Substitutions in a nanobody directed at an MftR C-terminal domain

A tryptophan, set among phenylalanines and arginines on a largely helical surface, marks the site considered here. The target was an MftR C-terminal domain-containing protein from an unclassified Streptomyces, and the binder was a nanobody of 120 residues. All structures and changes in binding were computed, and none was checked by experiment.

Target sequence: MMDALRKAVVEFNRFDPAVVPWHRQRMTLILRVPTLQADSAVRYASWRALVTRFAARRLDRPVSDLLPRLIGSTVLAACVAAYEQWLSDEDADLCGLLDLAIRQLAAGYGEAALRA

Starting nanobody: QVQLQESGGGLVQAGGSLRLSCAASGSIVEFMPLGWYRQAPGKEREQVAGIGPLGGTRYADSVKGRFTISRDNDTVYLQMNSLKPEDTAVYYCAATKGFFGYDYYPPAYWGQGTQVTVSS

Predicted structure:
């Protein structure tokens, strides 16, 4: 389950180098501009719900269960952290940071928890 | 890679109905907004309807009340009722990249298009 999610997140954030400067600008607006942060919170909740639904389907559990909720919330936080690192370092590899962040999460959950 | 294939276009008399279908494939499609765009000869491509991965819908004012977008996982439909000659166009299925609940327009992926012709 976490491997599939990790691959999807990385692929969804793969951009042509010509697009990257523009993508940095739009993500700076989304993540760092205070007047947009209230709207961003609503948008993050929507995206978190989408990841929670994905996790619940793959675990065959209700979206209201703790484990799908945990996965949705922690994947959002990991992706935000990866993007903030990327925005602070022009030489950073976005796909590499996202890959690493989700691998670290998956290791923290452990095999038995992802089966439960 | 996202692939999109439209079907269901054709010739119909004014006041008639058509249902367009779009089969979407790719590992990331379930996270993506899907939508229908159209382009009449000599005009710019315009969004007709959109549907988010969680089911939220949007419509152009010109089709509101006549067209209904729906989605079954990776298949998106456009039910077109009370068709007018002005609806004559090539209709395109499109998938939009986005992240953190924001959509990055214009859509990143497009189908080949299907012709809809409404005769008077």

Residues are numbered sequentially along each chain, not by an antibody scheme. Each mutant was made from the best design so far, called the parent, and compared with it. Substitutions are always in the binder.

Mutant 1. The P53I+G98R variant was predicted to be a weaker binder than the parent. In CDR2, isoleucine kept proline's contacts with target L50 and R53. In CDR3, the new arginine only grazed target F12, S46 and W47, while neighbouring binder K97 lost its hydrogen bond to the target R14 backbone. Added positive charge may have suited this arginine-rich site poorly, but neither substitution was tested alone.

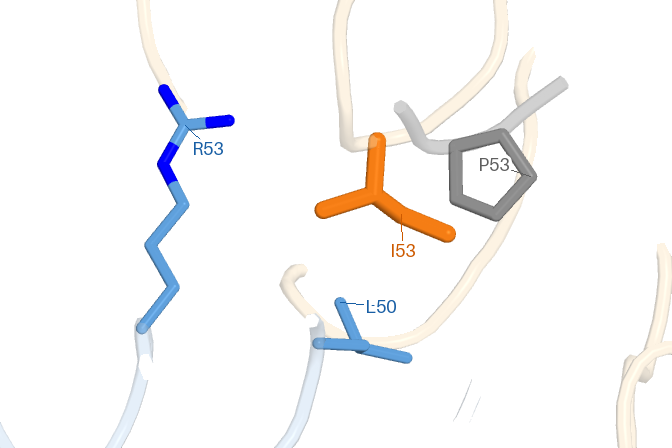
P53I near target L50 and R53, with the old side chain gray, the new one orange and target residues blue. The close-ups each come from a single predicted structure, whose polar contacts are dashed; the discussion ignores those that don't recur across predictions.

Mutant 2. Versus the parent, K97Y+Y104S bound far worse in the prediction. Both positions lie in CDR3, where the lysine had hydrogen-bonded to the target R14 backbone and the tyrosine had rested against target F15, H23 and R26. No reliable pose emerged, and the two effects could not be separated.

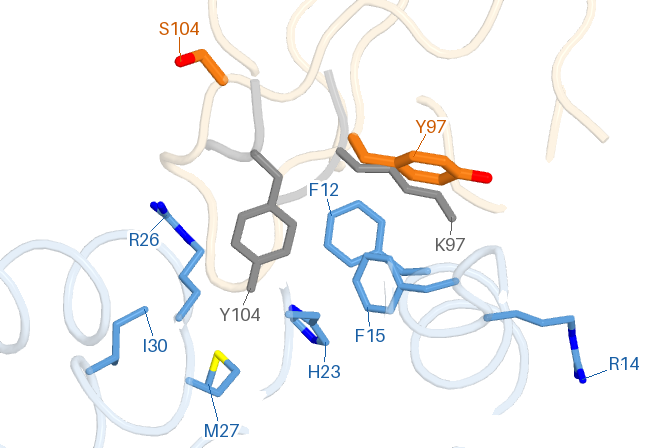
K97Y+Y104S with target R14, F15, H23 and R26.

Mutant 3. The predicted affinity conferred by S27D roughly equalled that of the parent. Neither serine nor aspartate at this CDR1 position touched the target consistently, so the charge apparently had no partner. Binder K97 lost its hydrogen bond to target R14, and the parent was retained.

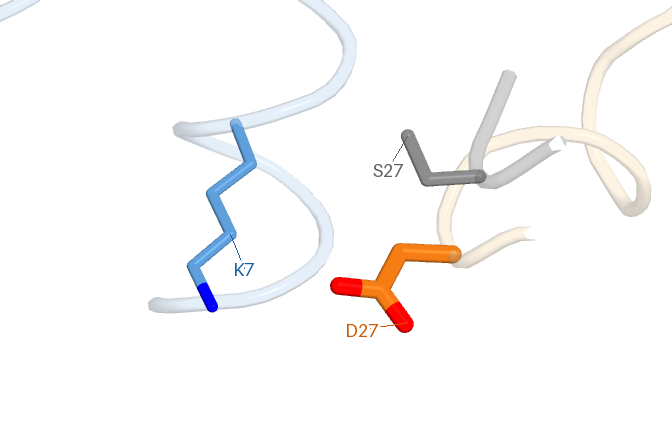
S27D near target K7.

Mutant 4. After Y105L, predicted binding was reduced. The CDR3 tyrosine had made no lasting contact, whereas leucine reached target F15 and V19. However, binder F99 lost target V9 and N13, and binder F100 lost target C79. Losses along the loop may have outweighed the local gain.

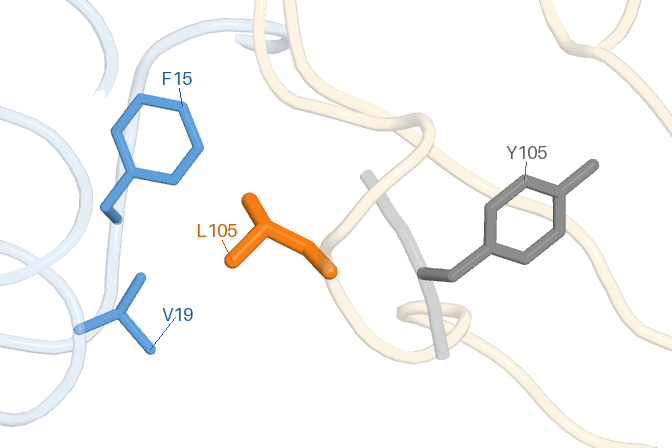
Y105L with target F15 and V19.

Mutant 5. With P53K+F99I, the complex was expected to be less stable. Lysine preserved the contacts at position 53. In CDR3, phenylalanine had lain against a broad target patch including F12, W47, C79 and Y83, but isoleucine reached only target M27 and Y83. Lost aromatic packing was a plausible cause, although the lysine could have contributed.

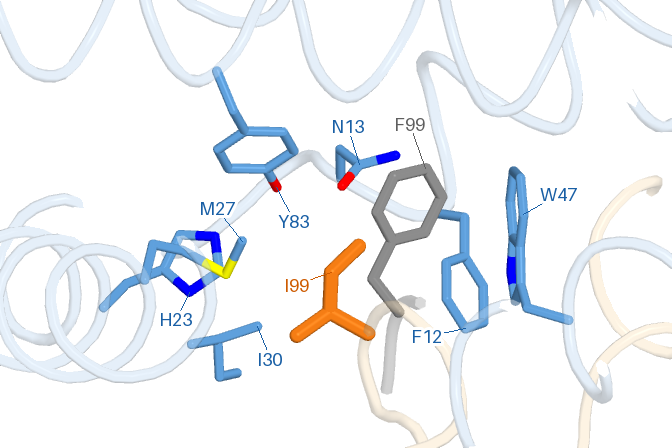
F99I with target F12, M27, W47 and Y83.

Mutant 6. The F100D variant was predicted to be the stronger binder, and it became the parent. This CDR3 phenylalanine had sat among hydrophobic target residues, including M27, Y44, L76 and Y83. Aspartate instead formed salt bridges with target R26 and R43, and the pose shifted. Binder F31 gained target W47, and the binder E30 backbone hydrogen-bonded to target R53. Pairing an acid with two arginines apparently favored a better overall placement.

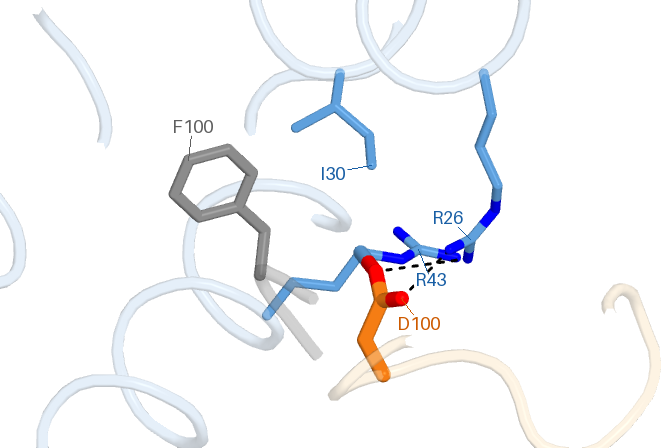
F100D with target R26 and R43, the old binder laid onto the new pose.

Mutant 7. The K97S variant was a far weaker binder by prediction, with no dependable pose. In the new parent, the lysine formed a salt bridge with target E11, hydrogen-bonded to the target backbone at E11 and R14, and lay against target F12 and F15. Serine presumably lacked both the reach and the charge for this role.

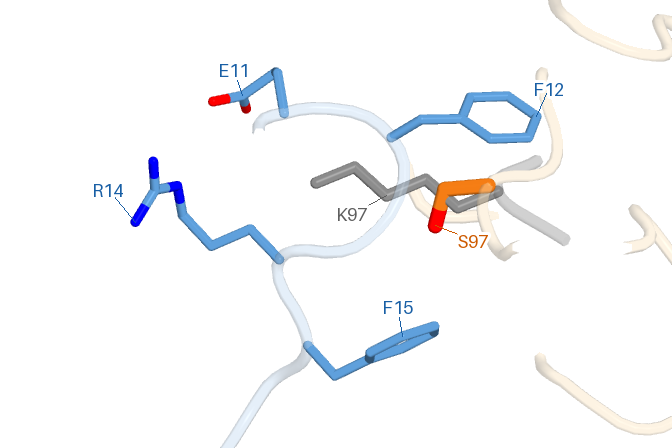
K97S with target E11, F12, R14 and F15.

Mutant 8. Versus the parent, Y104L was predicted to bind about equally well and was not kept. The tyrosine now only brushed target W22 and R26, and leucine brushed W22. So peripheral a ring probably had little to lose.

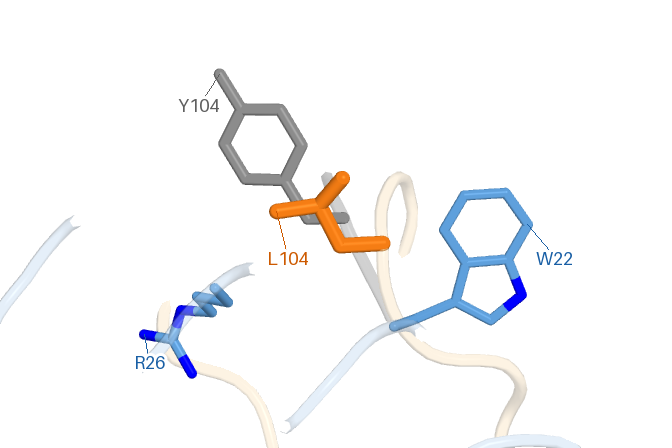
Y104L with target W22 and R26.

Mutant 9. The computed affinity of F99M+Y105D trailed that of the parent. Methionine kept target W47 but lost F12. Binder Y105, well engaged since the pose shifted, had covered target F15, V19, W22, H23 and R26 and hydrogen-bonded to H23. Aspartate offered only a salt bridge to target R26, which apparently did not repay the packing lost at the two positions.

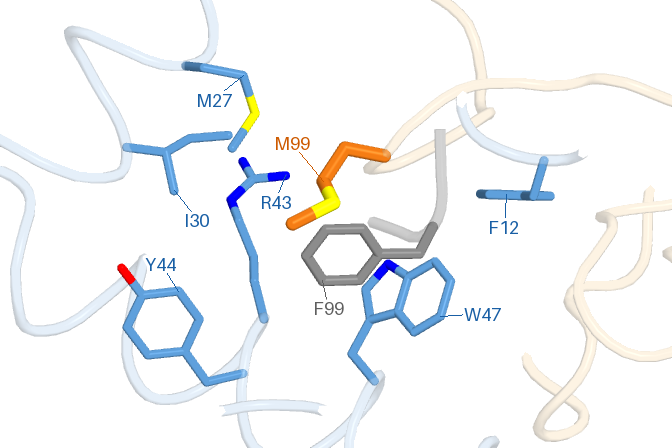
F99M with target F12, R43 and W47.

Mutant 10. Predicted binding after I28L+Y105N was greatly reduced, and no convincing pose was found. The CDR1 isoleucine had contacted target A8, E11 and F12. At position 105, asparagine could still offer hydrogen bonds but probably could not replace the ring's broad packing.

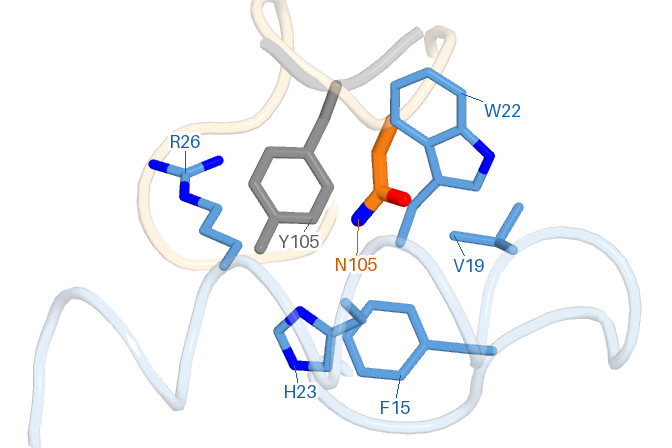
Y105N with target F15, V19, W22, H23 and R26.

Mutant 11. With I28L alone, the complex was expected to be less stable. Leucine touched the same target residues, and binder F31 even gained target V51, so the contacts did not explain the decline. Its smaller size suggested that Y105N had added to the loss in the preceding mutant.

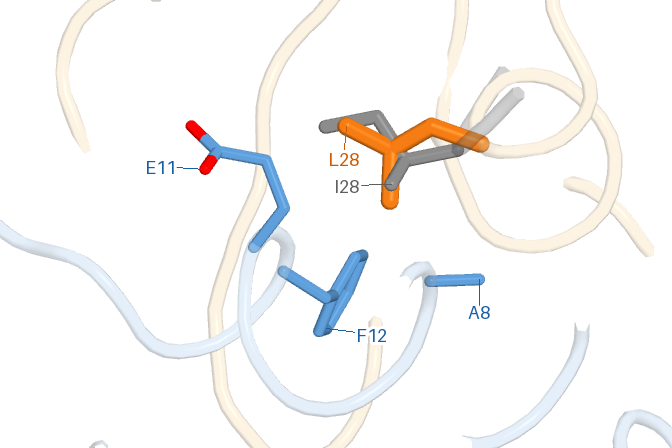
I28L with target A8, E11 and F12.

Mutant 12. The K97G+Y105P variant was by far the weaker binder in the model and had no reliable pose. It removed both the lysine at target E11 and the ring at target W22 and H23. Given the K97S result, losing the lysine might have sufficed. Glycine and proline could also have altered the loop's shape.

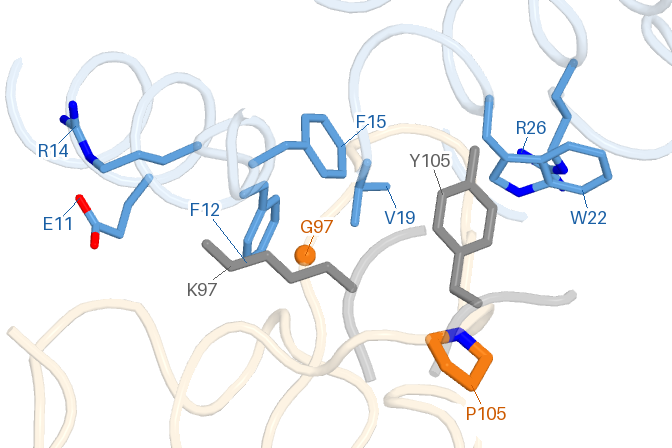
K97G+Y105P with target E11, R14, F15 and W22.

Mutant 13. The S27D+G98D variant was predicted to be a stronger binder and became the parent. Both original residues had made only glancing contact. Binder D27 now lay against target F54 and formed a salt bridge with target R58, while binder D98 paired with target R26. Binder F99 also gained target S46 and L50. S27D had been neutral before, so the shifted pose may have brought a partner within reach, but the credit could not be divided between the aspartates.

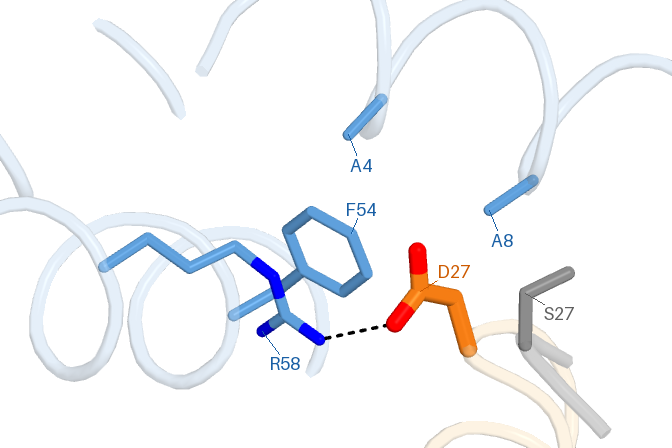
S27D with target A8, F54 and R58.

Mutant 14. Versus the parent, F99L+D100L was computed to bind far worse. Binder L99 gave up the phenylalanine's packing and only skimmed target N13 and Y83. Binder L100 exchanged the salt bridges to target R26 and R43 for contact with target Y44 and W47. The pose moved, and binder D27 lost target R58, so the disruption extended into CDR1.

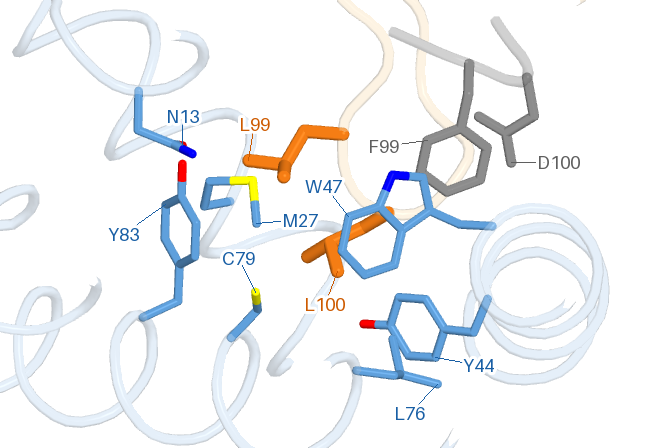
F99L+D100L with target N13, Y44, W47 and Y83, the old binder laid onto the new pose.

Mutant 15. The predicted affinity conferred by D100F fell far below that of the parent. The restored phenylalanine returned to the hydrophobic patch around target M27, Y44, L76 and Y83. Its position's salt bridges vanished, the pose shifted, and CDR1 lost contacts with target W47, R53 and R58. This single reversion suggested that the aspartate held the whole arrangement in place.

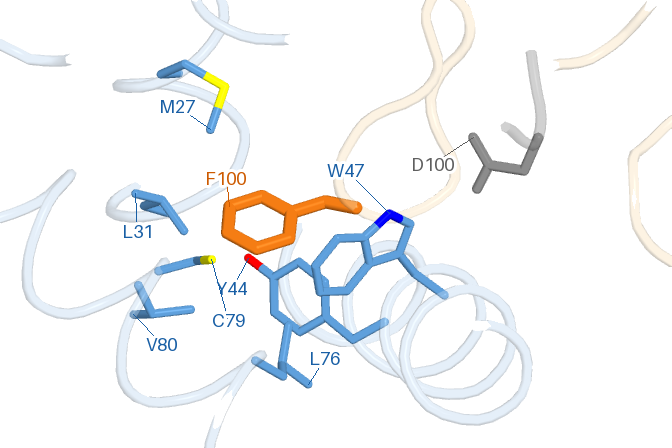
D100F with target M27, Y44, W47 and L76, the old binder laid onto the new pose.

Mutant 16. After Y109H, predicted binding was essentially unchanged, and the parent stood. This CDR3 tyrosine had hydrogen-bonded to target E11, whereas histidine made no persistent contact. The bond was apparently dispensable, or was offset by a new one from binder Y105 to target R26.

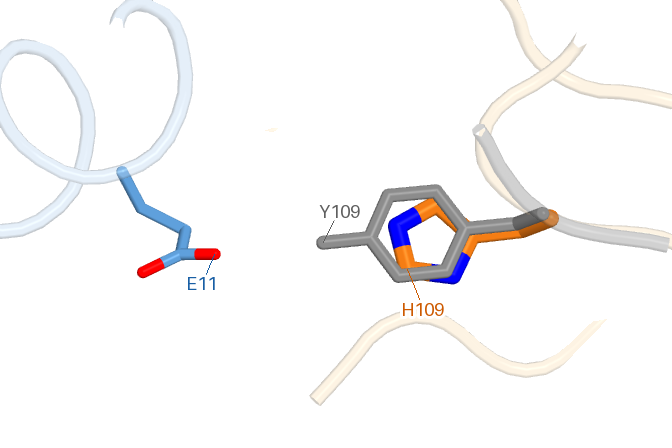
Y109H near target E11.

Mutant 17. With D98E+Y109H, the complex was expected to be about as stable as before, and the mutant was not kept. Glutamate preserved the salt bridge to target R26, and histidine again missed target E11. Binder K97 lost its salt bridge to E11 but gained a hydrogen bond to the target F12 backbone. Since Y109H alone was neutral, either acid appeared acceptable at position 98.

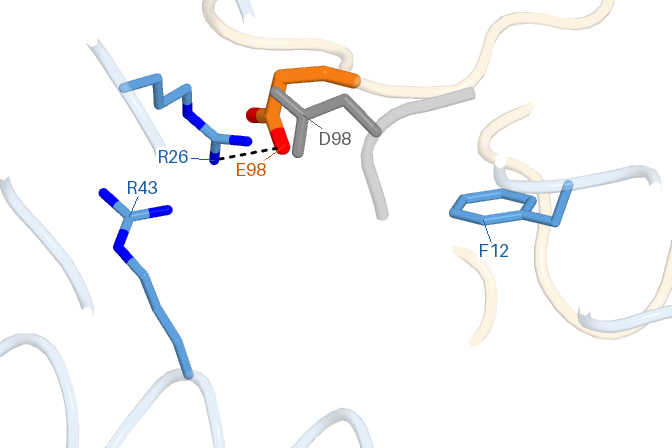
D98E with target F12, R26 and R43.

The best design was mutant 13, carrying S27D+G98D+F100D. It was predicted to bind far better than the starting nanobody, with moderate confidence in the modelled interface.

Final nanobody: QVQLQESGGGLVQAGGSLRLSCAASGDIVEFMPLGWYRQAPGKEREQVAGIGPLGGTRYADSVKGRFTISRDNDTVYLQMNSLKPEDTAVYYCAATKDFDGYDYYPPAYWGQGTQVTVSS

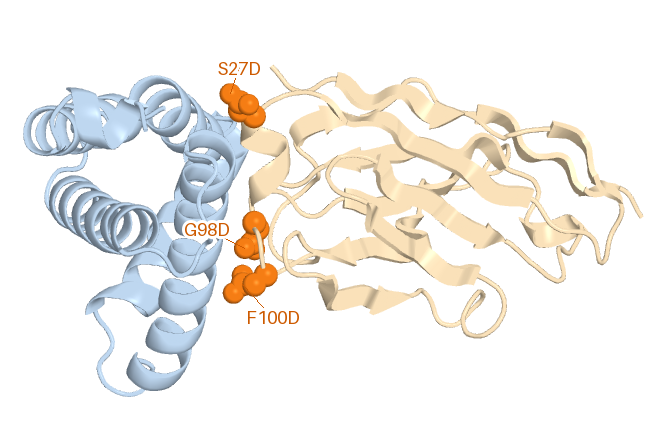
The final complex, with the target pale blue, the binder pale orange and side chains that differ from the start as orange spheres.

For this target, the predictions favored acids facing the arginines around an aromatic core. The clearest preference was for aspartate at binder position 100, between target R26 and R43. Acids at binder positions 27 and 98, facing target R58 and R26, helped as a pair. Lysine was favored at binder position 97, where it reached target E11 and the nearby backbone.

The core comprised binder F31 and F99 against target F12, W47 and L50, although F31 was never varied and F99 changed only in double mutants. Tyrosine was favored at binder position 105, across target F15, W22 and H23, and isoleucine over leucine at 28. Binder positions 104 and 109 tolerated leucine and histidine, respectively. The predictions argued against shortening K97, trading the rings at 99 and 105 for nonaromatic side chains, or placing a hydrophobic residue at 100, however well it appeared to pack.